Designing an antibody Fv against a Streptomycetaceae thiol-disulfide oxidoreductase

The antibody covers a patch of short helices and loops on this oxidoreductase, along with a neighbouring stretch of strand. The surface mixes acidic side chains, hydrophobic ones and exposed backbone.

Target sequence: MSEPVIVFDGTCGFCRTTVMHLARSRRLRLSGRLRAYQAVDLAIYGLTEQDARERMWLMHDGHLQGGAQAFAAWFATGSPVARRIGRALTLPGVRQVAEATYRLIARNRHRIPGPWEHTCAI

Starting Fv: VH: EVKLQESGPSLVKPSQTLSLTCSVTGDSITGYFWSWIRQFPGNRLEYMGFVSSDGNTGYNPSLKSRISITRDTSKNQYYLDLNSVTTEDTAVYYCANPLLDYWGQGTTVTVSS VL: DIELTQSPATLSVTPGNSVSISCRASQSLQSSSGKNILFWYQQKSHESPRLLIKYASTLLSGIPSRFSGSGSGTDFTLSINSVETEDLAVYFCQQAQKSLLTFGGGTKLEIK

Predicted structure:
């Protein structure tokens, strides 16, 4: 079993901060390595640069899931609490809302104020 | 080994809808982006559009009003529908993920009265 | 859209000689990581395209070392040293900076 790889936009401070806080959570206990998409050979997953810039991806066993469903799959690797949250994100209705919310945040992520320049990068 | 095979009619009349199927074996289609690409007489390649691993689609703007790409994950197939065809739509149609170097053999579709 | 212009459209060569094929992009294909998101394909008669080179210069496993790629930004070159008769094909460049991929117009390599 290969370790999941969480691929995010390494030039986006909000994105870095978000994935690093989730990865460090003692309650969620998520598995996987964090990689900025800039350091990943995207072609082995059939991704363009635009795909990786627009959405976070989870890469596991040669397969990928994007956006809110990437978070759902990442949470599935974690504690019982995390797994329940991940399963909930895949439910009909919830899935659609989560994807819509994800897209709104992703489109506006560069406008979100915060101390993003201090977050350790890739 | 992932394999792709196009199927569908080889002759379509103008104004009809061209419908093609791509059958994928060797892996699940839900893990990848899948595309339709056509090649005109004279070798020019045109990327038509894709369906993503999470089910979203993107279409070439020149085709946006006429194209639909869908999938059936239970059959491990994805589909092209191209409406209102003309003789200018005569081409070899490929299903593919070109970045992974996954290509079908291609199917020739002629649009003629 | 990112337009790719290939030249020449047709190229004739005697086996053993070397050739170069040009691809020019309407926008830079260099990503924020410094990679050039340009790919080269070979298509032999009655076959599907085959990937030769990724990221402008990285040769895929199993592709002969006589093929090489170079260039950056907007200008790219596919080179074939000591062309062999099996290299008869049409060659395409392709960008993957954008999700809707685009291809160059192709260069037909003929063997004398």
């Amino acid at each position: 079993m290969s370790e999941p790889v969480i691929v995010f936009d390494g030039t986006c401070g909000f994105c870095r901060t978000t994935v690093m806080h989730l990865a460090r959570s003692r309650r969620l206990r998520l598995s996987g390595r964090l990689r900025a998409y800039q350091a990943v050979d995207l072609a082995i997953y059939g991704l363009t640069e635009q795909d990786a810039r627009e959405r976070m991806w989870l890469m596991h066993d040669g397969h990928l899931q994007g956006g809110a469903q990437a978070f759902a799959a990442w949470f599935a690797t974690g504690s019982p609490v995390a797994r329940r949250i991940g399963r909930a994100l895949t439910l009909p209705g919830v899935r659609q809302v989560a994807e819509a919310t994800y897209r709104l945040i992703a489109r506006n992520r560069h406008r979100i104020p915060g101390p993003w320049e201090h977050t350790c990068a890739i | 080994e992932v394999k792709l095979q196009e199927s569908g009619p080889s002759l379509v009349k103008p104004s009809q809808t061209l419908s093609l199927t791509c059958s994928v074996t060797g892996d699940s289609i839900t893990g990848y982006f899948w595309s339709w690409i056509r090649q005109f007489p004279g070798n020019r390649l045109e990327y038509m559009g894709f369906v993503s691993s999470d089910g979203n689609t993107g279409y070439n703007p020149s085709l946006k009003s006429r194209i639909s790409i869908t999938r059936d994950t239970s059959k491990n197939q994805y589909y092209l529908d191209l409406n209102s065809v003309t003789t200018e739509d005569t081409a070899v149609y490929y299903c593919a993920n070109p970045l992974l170097d996954y290509w079908g053999q291609g199917t020739t579709v002629t649009v003629s009265s | 859209d990112i337009e790719l212009t290939q030249s020449p459209a047709t190229l004739s060569v005697t086996p053993g000689n070397s050739v170069s094929i040009s691809c020019r992009a309407s926008q830079s294909l260099q990503s924020s990581s410094g990679k050039n998101i340009l790919f080269w394909y070979q298509q032999k008669s009655h076959e599907s395209p085959r990937l030769l080179i990724k990221y402008a210069s990285t040769l895929l496993s199993g592709i002969p070392s006589r093929f090489s790629g170079s260039g950056s930004g907007t200008d790219f070159t596919l080179s074939i040293n000591s062309v062999e008769t099996e290299d008869l094909a049409v060659y395409f460049c392709q960008q993957a900076q954008k999700s809707l991929l685009t291809f160059g117009g192709g260069t037909k390599l003929e063997i004398k």

Every structure and binding effect described here is a computational prediction, not a measurement. Numbering is sequential along each chain, and residues without a heavy-chain or light-chain label belong to the target. Each design is built on and compared with the template, the best so far, which stays in place until a design beats it.

1. Q: Is binding impaired by serine in place of heavy-chain Tyr32 and histidine in place of light-chain Ala96? A: Yes, severely, the prediction says. The tyrosine rests on the target's His63, while the alanine lies against Thr48 and pairs backbones with Glu49. The variant has no reliable pose, but serine may be too small for its spot, or histidine too large.

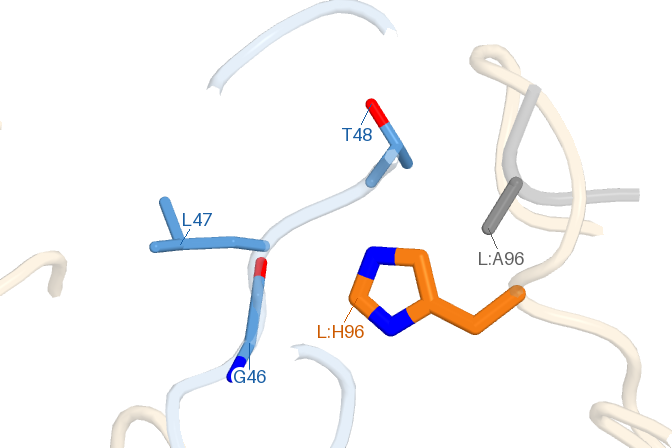
Histidine in place of light-chain Ala96 near Gly46, Leu47 and Thr48, with the old side chain gray, the new one orange and target residues blue. Each close-up shows one of several predicted models, with close polar atoms joined by dashes; a bond that most other predictions lack is treated as absent in the text.

2. Q: Are tyrosine in place of heavy-chain Phe33, arginine in place of heavy-chain Leu100 and valine in place of light-chain Ala96 an upgrade or a downgrade? A: A large predicted downgrade. The phenylalanine touches the target's Leu47, Asp51, Trp57 and Leu64, and the leucine covers Ile44 through Gly46. No dependable pose emerges; a charge on that hydrophobic stretch is one possible cause.

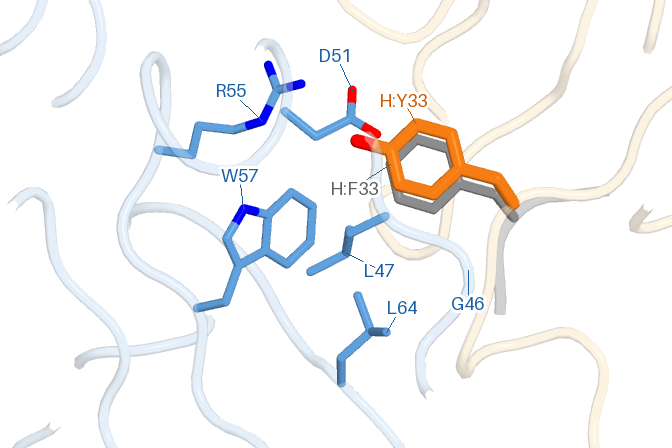
Tyrosine in place of heavy-chain Phe33, laid onto the template's pose near Leu47, Asp51, Trp57 and Leu64.

3. Q: Is a colleague right that leucine in place of light-chain Gln97 and lysine in place of light-chain Ser99 weaken binding? A: Yes, predicted binding is far weaker. Both original residues hydrogen-bond to the target's Gln50 through backbone, and the serine also bonds to Thr48 and Asp51. Lysine might disturb that network, though the variant's pose is too uncertain to tell.

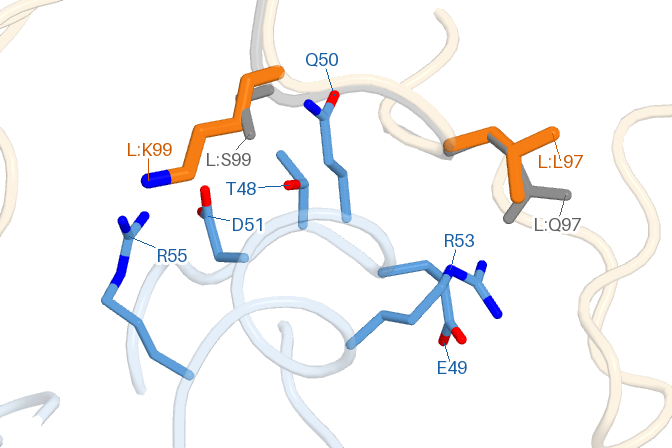
Leucine and lysine in place of light-chain Gln97 and Ser99, laid onto the template's pose near Thr48 through Asp51.

4. Q: Suppose the heavy chain has leucine in place of Phe33, arginine in place of Ser53 and tryptophan in place of Leu99. Is it a poorer binder? A: Much poorer, as modelled. The serine hydrogen-bonds to the backbone of the target's Leu64, and the original leucine sits on Gly46. Bulkier replacements may not fit, and no convincing complex forms.

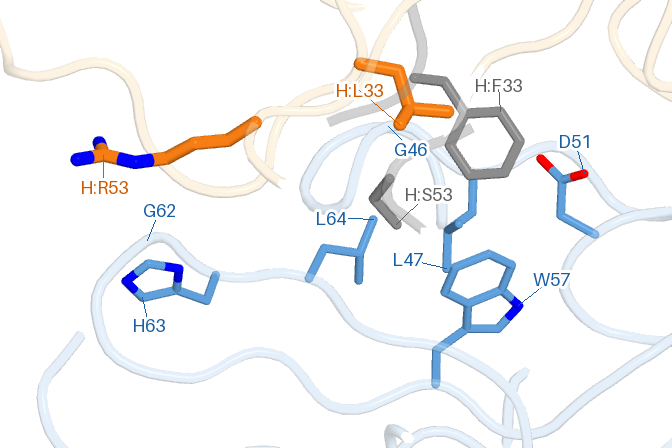
Leucine and arginine in place of heavy-chain Phe33 and Ser53, near Leu47, Trp57 and Leu64.

5. Q: What would you expect from aspartate in place of heavy-chain Ser53 and arginine in place of light-chain Ser99? A: Expect much weaker binding. Two hydrogen-bonding hydroxyls go, and the pose becomes uncertain. Aspartate cannot ordinarily donate a hydrogen bond, so it may suit the target's Leu64 backbone poorly.

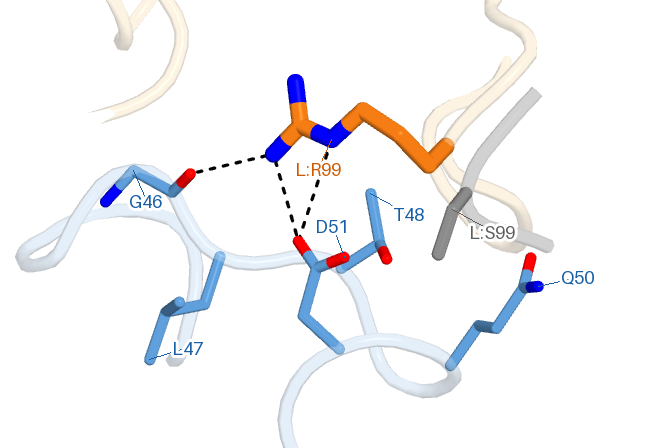
Arginine in place of light-chain Ser99, near Thr48, Gln50 and Asp51.

6. Q: Is binding impaired by tyrosines in place of heavy-chain Asn56 and light-chain Lys98? A: Yes, the predicted loss is large. The asparagine has no stable contact, and the lysine only grazes the target's Thr48 and Gln50. These sparse contacts do not explain why the variant lacks a reliable pose.

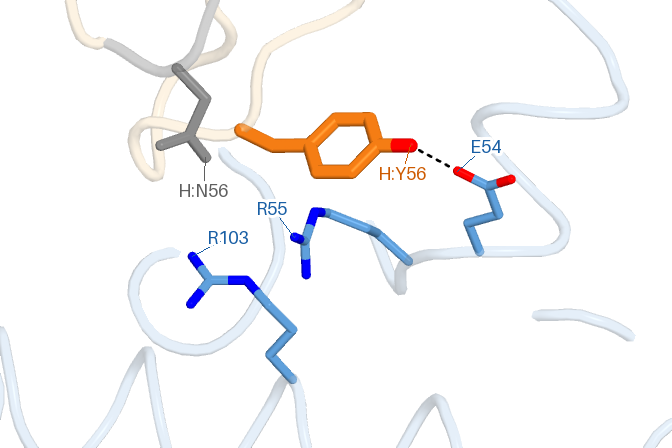
Tyrosine in place of heavy-chain Asn56, near Glu54, Arg55 and Arg103.

7. Q: Are tyrosines in place of light-chain Ile37 and Gln97 an upgrade or a downgrade? A: A predicted upgrade, and the new template. Both positions still lie against the target's Glu49, the first now reaches Leu42 too, and the second keeps its backbone bond to Gln50. Heavy-chain Leu99 gains Leu47, while light-chain Tyr55 and Ala96 lose packing on Ala43 and Thr48, respectively. The broad rings plausibly cover this helical surface better, though neither can be credited alone.

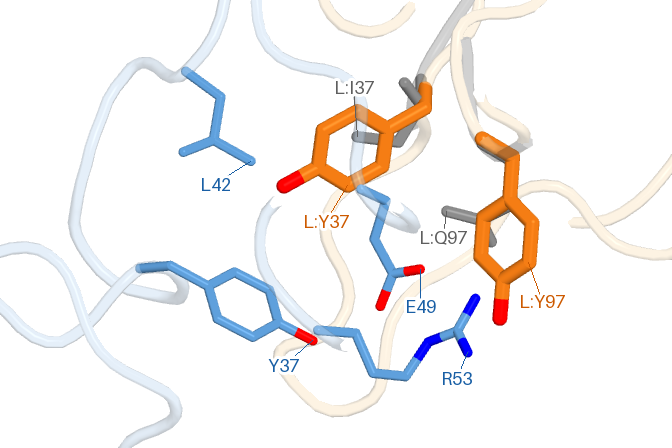
Tyrosines in place of light-chain Ile37 and Gln97, near the target's Tyr37, Leu42, Glu49 and Arg53.

8. Q: A colleague thinks valine in place of heavy-chain Phe33, glutamate in place of heavy-chain Asn56 and serine in place of light-chain Lys98 weaken binding. Do you agree? A: The prediction agrees. Glutamate gains a salt bridge to the target's Arg103, and serine a hydrogen bond to Gln50. But valine only brushes Gly46, abandoning the ring's hydrophobic patch, and heavy-chain Gly31 loses its backbone bond to Leu64. Those losses probably outweigh the gains.

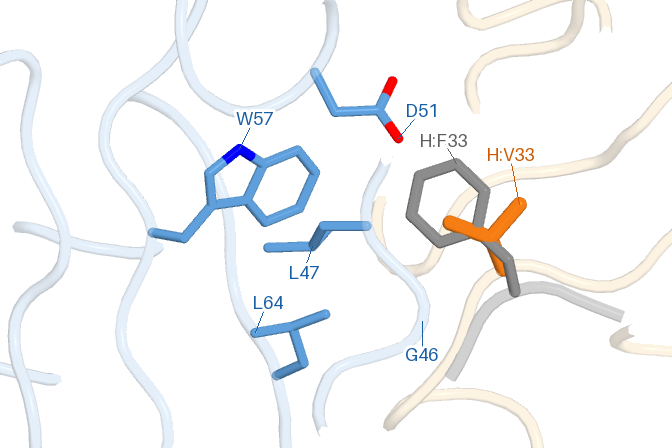
Valine in place of heavy-chain Phe33, near Gly46, Leu47, Trp57 and Leu64.

9. Q: Suppose the heavy chain has tyrosine in place of Gly31 and tryptophan in place of Phe33. Does it bind more poorly? A: Yes, far more poorly in the model. Tyrosine keeps the backbone bond and adds contact with the target's His63. Tryptophan, however, retains only Asp51, and heavy-chain Ser53 stops packing against Leu64. The larger ring seems to fit badly.

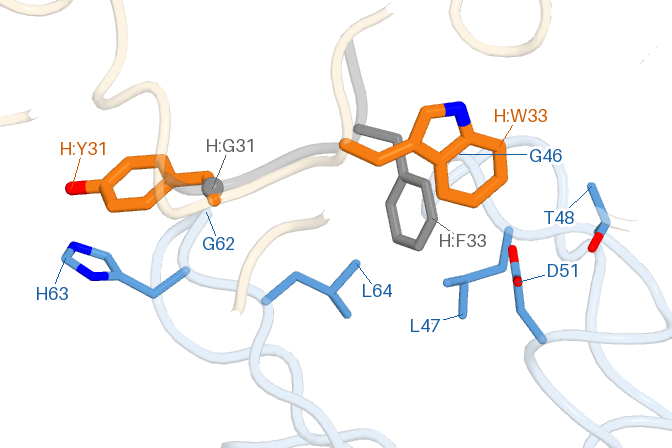
Tyrosine and tryptophan in place of heavy-chain Gly31 and Phe33, near Leu47, Asp51, His63 and Leu64.

10. Q: What would you expect from serine in place of heavy-chain Asp54, glutamate in place of heavy-chain Asn56 and arginine in place of light-chain Ser99? A: Expect stronger binding; this becomes the template. Glutamate takes over the aspartate's salt bridge to the target's Arg55. Arginine gives up the serine's Thr48 bond but keeps the Gln50 backbone bond, reaches the Gly46 backbone and forms a salt bridge with Asp51, which heavy-chain Phe33 no longer touches. That charge pairing may help. The same arginine appears in design 5, so its setting evidently matters.

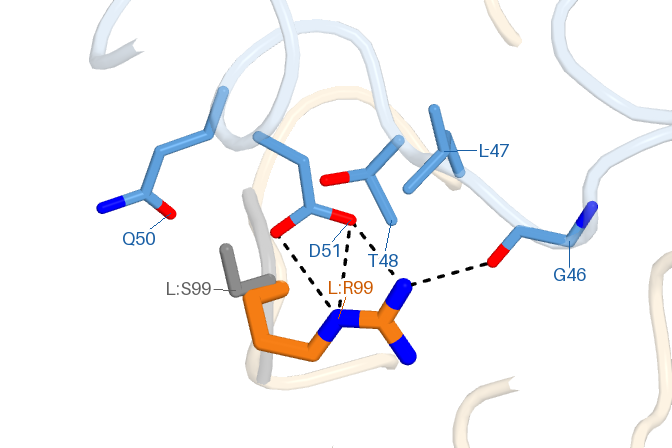
Arginine in place of light-chain Ser99, near Gly46, Thr48, Gln50 and Asp51.

11. Q: Is binding impaired by tryptophan in place of heavy-chain Tyr32 and lysine in place of light-chain Tyr55? A: Yes, predicted binding drops. Tryptophan leaves the target's Tyr45 for a patch around Trp57 and Leu64. Lysine forms a salt bridge with Asp41 but lacks the tyrosine's bonds to the Leu42 and Ala43 backbone. The pose shifts, breaking the heavy-chain Gly31 backbone bond and Glu56 salt bridge, apparently costing more than the new contacts repay.

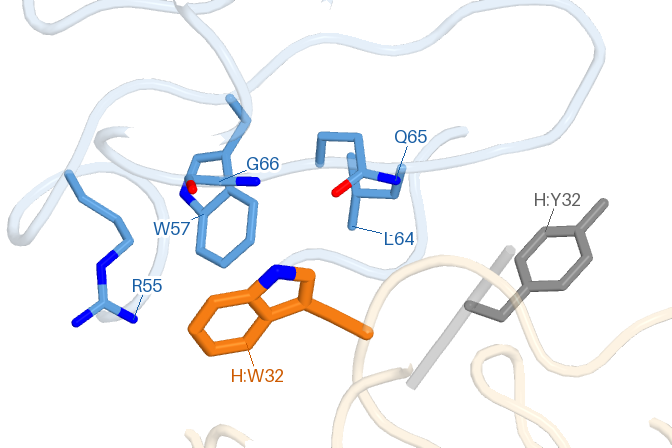
Tryptophan in place of heavy-chain Tyr32 near Arg55, Trp57 and Leu64, with the old binder laid onto the new pose.

12. Q: Are tyrosine in place of heavy-chain Phe33 and arginine in place of light-chain Tyr55 an upgrade or a downgrade? A: A predicted downgrade. The new tyrosine keeps the target's Trp57 but trades Leu47 for Asp51. Arginine pairs with Asp41, yet loses the Leu42 and Ala43 backbone bonds, and light-chain Lys35 lets go of Val40. Again, a salt bridge seems a poor exchange for backbone bonds.

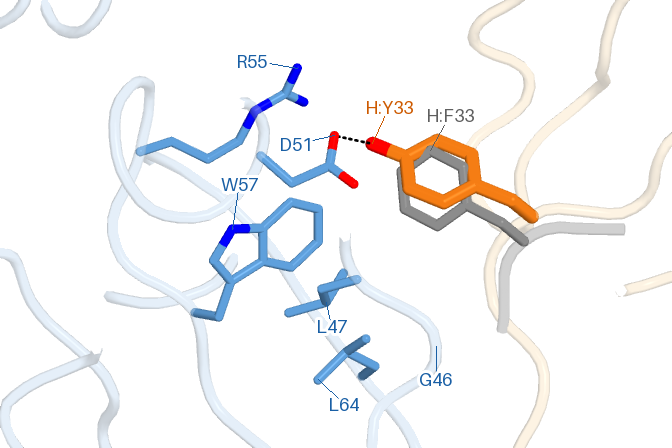
Tyrosine in place of heavy-chain Phe33, near Leu47, Asp51 and Trp57.

13. Q: Is it true, as a colleague suspects, that tryptophan in place of heavy-chain Phe33 and phenylalanine in place of heavy-chain Leu99 weaken binding? A: Yes, greatly, by prediction. Tryptophan swaps the target's Leu47 for Leu64, and phenylalanine adds Thr48 to the leucine's contacts. Meanwhile heavy-chain Gly31 and light-chain Ser33 lose bonds to the target's backbone, and light-chain Phe39 leaves Ala43. Extra bulk may push the partners apart.

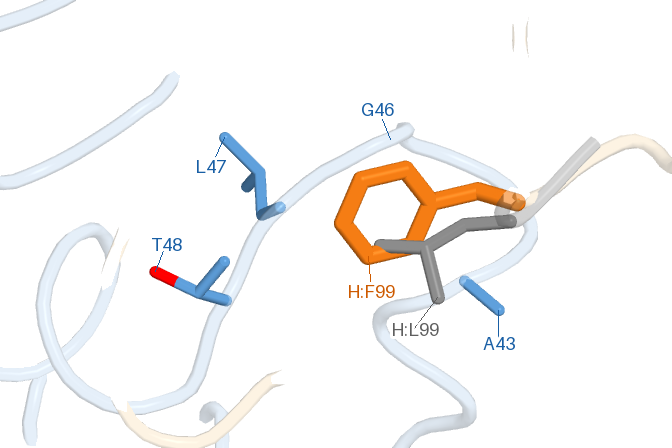
Phenylalanine in place of heavy-chain Leu99, near Ala43, Gly46, Leu47 and Thr48.

14. Q: Suppose we put phenylalanine in place of heavy-chain Leu100 and isoleucine in place of light-chain Tyr37. Is the binder poorer? A: Far poorer, as computed. Phenylalanine loses the target's Ile44 and merely grazes Tyr45. The restored isoleucine holds neither Leu42 nor Glu49, and light-chain Ser33 loses its bond to the Gln38 backbone. Lost packing at either position could be responsible.

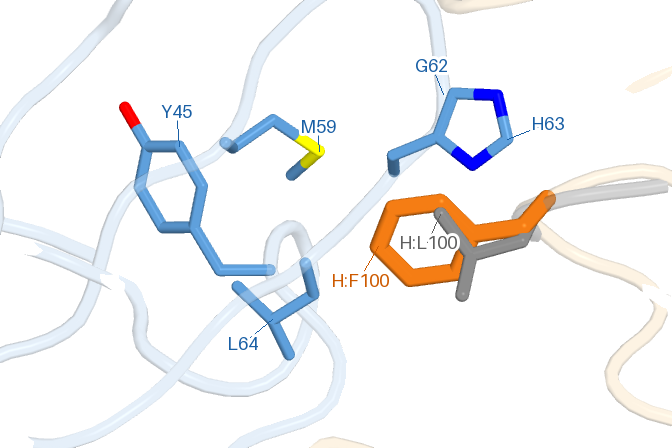
Phenylalanine in place of heavy-chain Leu100 near Tyr45, Met59 and His63, with the old binder laid onto the new pose.

15. Q: What would you expect from tyrosine in place of heavy-chain Leu100 and serines in place of light-chain Lys98 and Arg99? A: Expect much weaker binding. Tyrosine still touches the target's Ile44, and the serines hydrogen-bond to Thr48, Gln50 and Asp51. But the arginine's salt bridge and Gly46 bond vanish, as do the bonds from heavy-chain Gly31 and light-chain Ser33 to the target's backbone. Hydroxyls apparently cannot compensate.

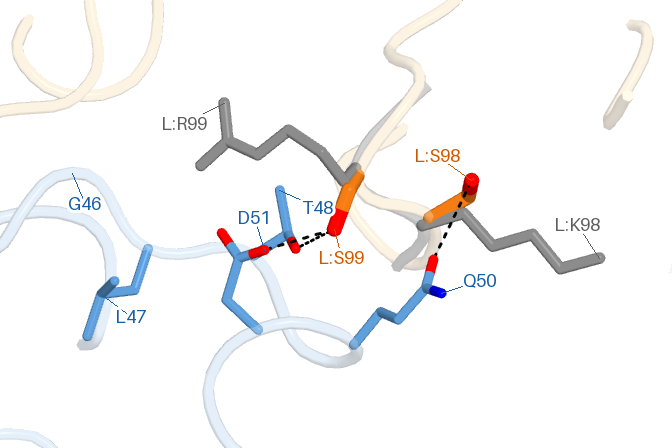
Serines in place of light-chain Lys98 and Arg99, near Gly46, Thr48, Gln50 and Asp51.

16. Q: Is binding impaired by tryptophan in place of light-chain Tyr97 and lysine in place of light-chain Arg99? A: Yes, it is predicted to weaken. Tryptophan keeps the tyrosine's contacts, though light-chain Ser31 leaves the target's Glu49. Lysine loses the Gly46 bond and pairs with Glu54 instead of Asp51, close to the like-charged Arg55. Positive charge alone seems insufficient here.

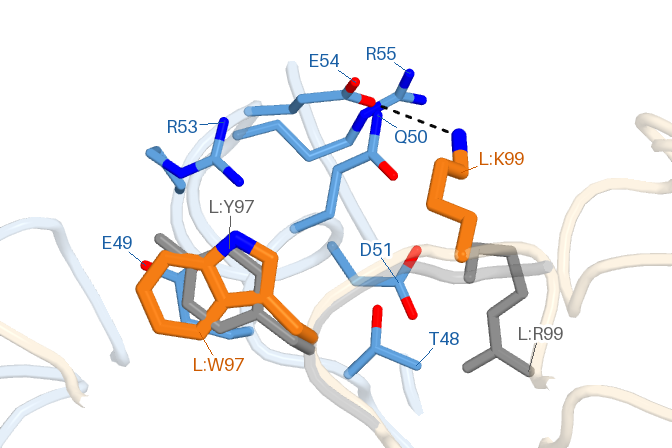
Tryptophan and lysine in place of light-chain Tyr97 and Arg99, near Glu49, Asp51, Glu54 and Arg55.

17. Q: Are tyrosine in place of heavy-chain Ser53, asparagine in place of light-chain Phe39 and tyrosine in place of light-chain Arg99 an upgrade or a downgrade? A: A steep predicted downgrade. These positions hold the target's Leu64, Ala43 and Asp51, respectively, in the template. Crowding, lost packing or lost charge could each matter; without a trustworthy pose we cannot separate them.

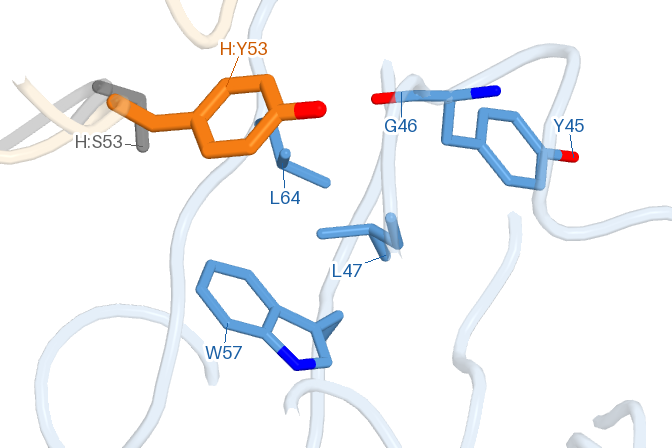
Tyrosine in place of heavy-chain Ser53, laid onto the template's pose near Leu47, Trp57 and Leu64.

The best overall is design 10, with a confidently modelled interface and far better predicted binding than the start. It carries heavy-chain Ser54 and Glu56 and light-chain Tyr37, Tyr97 and Arg99.

Final Fv: VH: EVKLQESGPSLVKPSQTLSLTCSVTGDSITGYFWSWIRQFPGNRLEYMGFVSSSGETGYNPSLKSRISITRDTSKNQYYLDLNSVTTEDTAVYYCANPLLDYWGQGTTVTVSS VL: DIELTQSPATLSVTPGNSVSISCRASQSLQSSSGKNYLFWYQQKSHESPRLLIKYASTLLSGIPSRFSGSGSGTDFTLSINSVETEDLAVYFCQQAYKRLLTFGGGTKLEIK

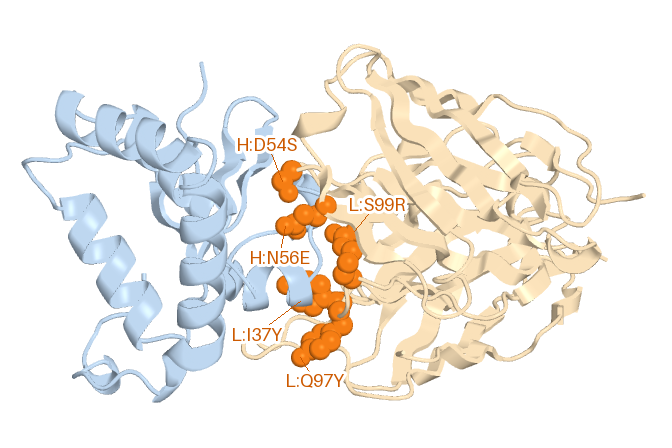
The final complex, with the target pale blue, the binder pale orange and side chains that differ from the start as orange spheres.

What does this target want? Every design combines changes, so preferences at single positions are inferences. In the light chain, the predictions favor tyrosines at 37 and 97 against the target's Glu49, and arginine at 99 linking Asp51 with the Gly46 backbone. They also favor keeping light-chain Tyr55, which bonds to Asp41 and the adjoining backbone, with light-chain Lys54 supplying a salt bridge and a small light-chain Ala96 beside the target's helix.

In the heavy chain, they favor Phe33 on the target's Leu47 and Trp57, leucines at 99 and 100 along Ala43 through Leu47, small Gly31 and Ser53 at the Leu64 backbone, and glutamate at 56 facing Arg55. They argue against resizing heavy-chain Phe33, enlarging those leucines or heavy-chain Ser53, and accepting new side-chain contacts at the cost of hydrogen bonds to the target's backbone.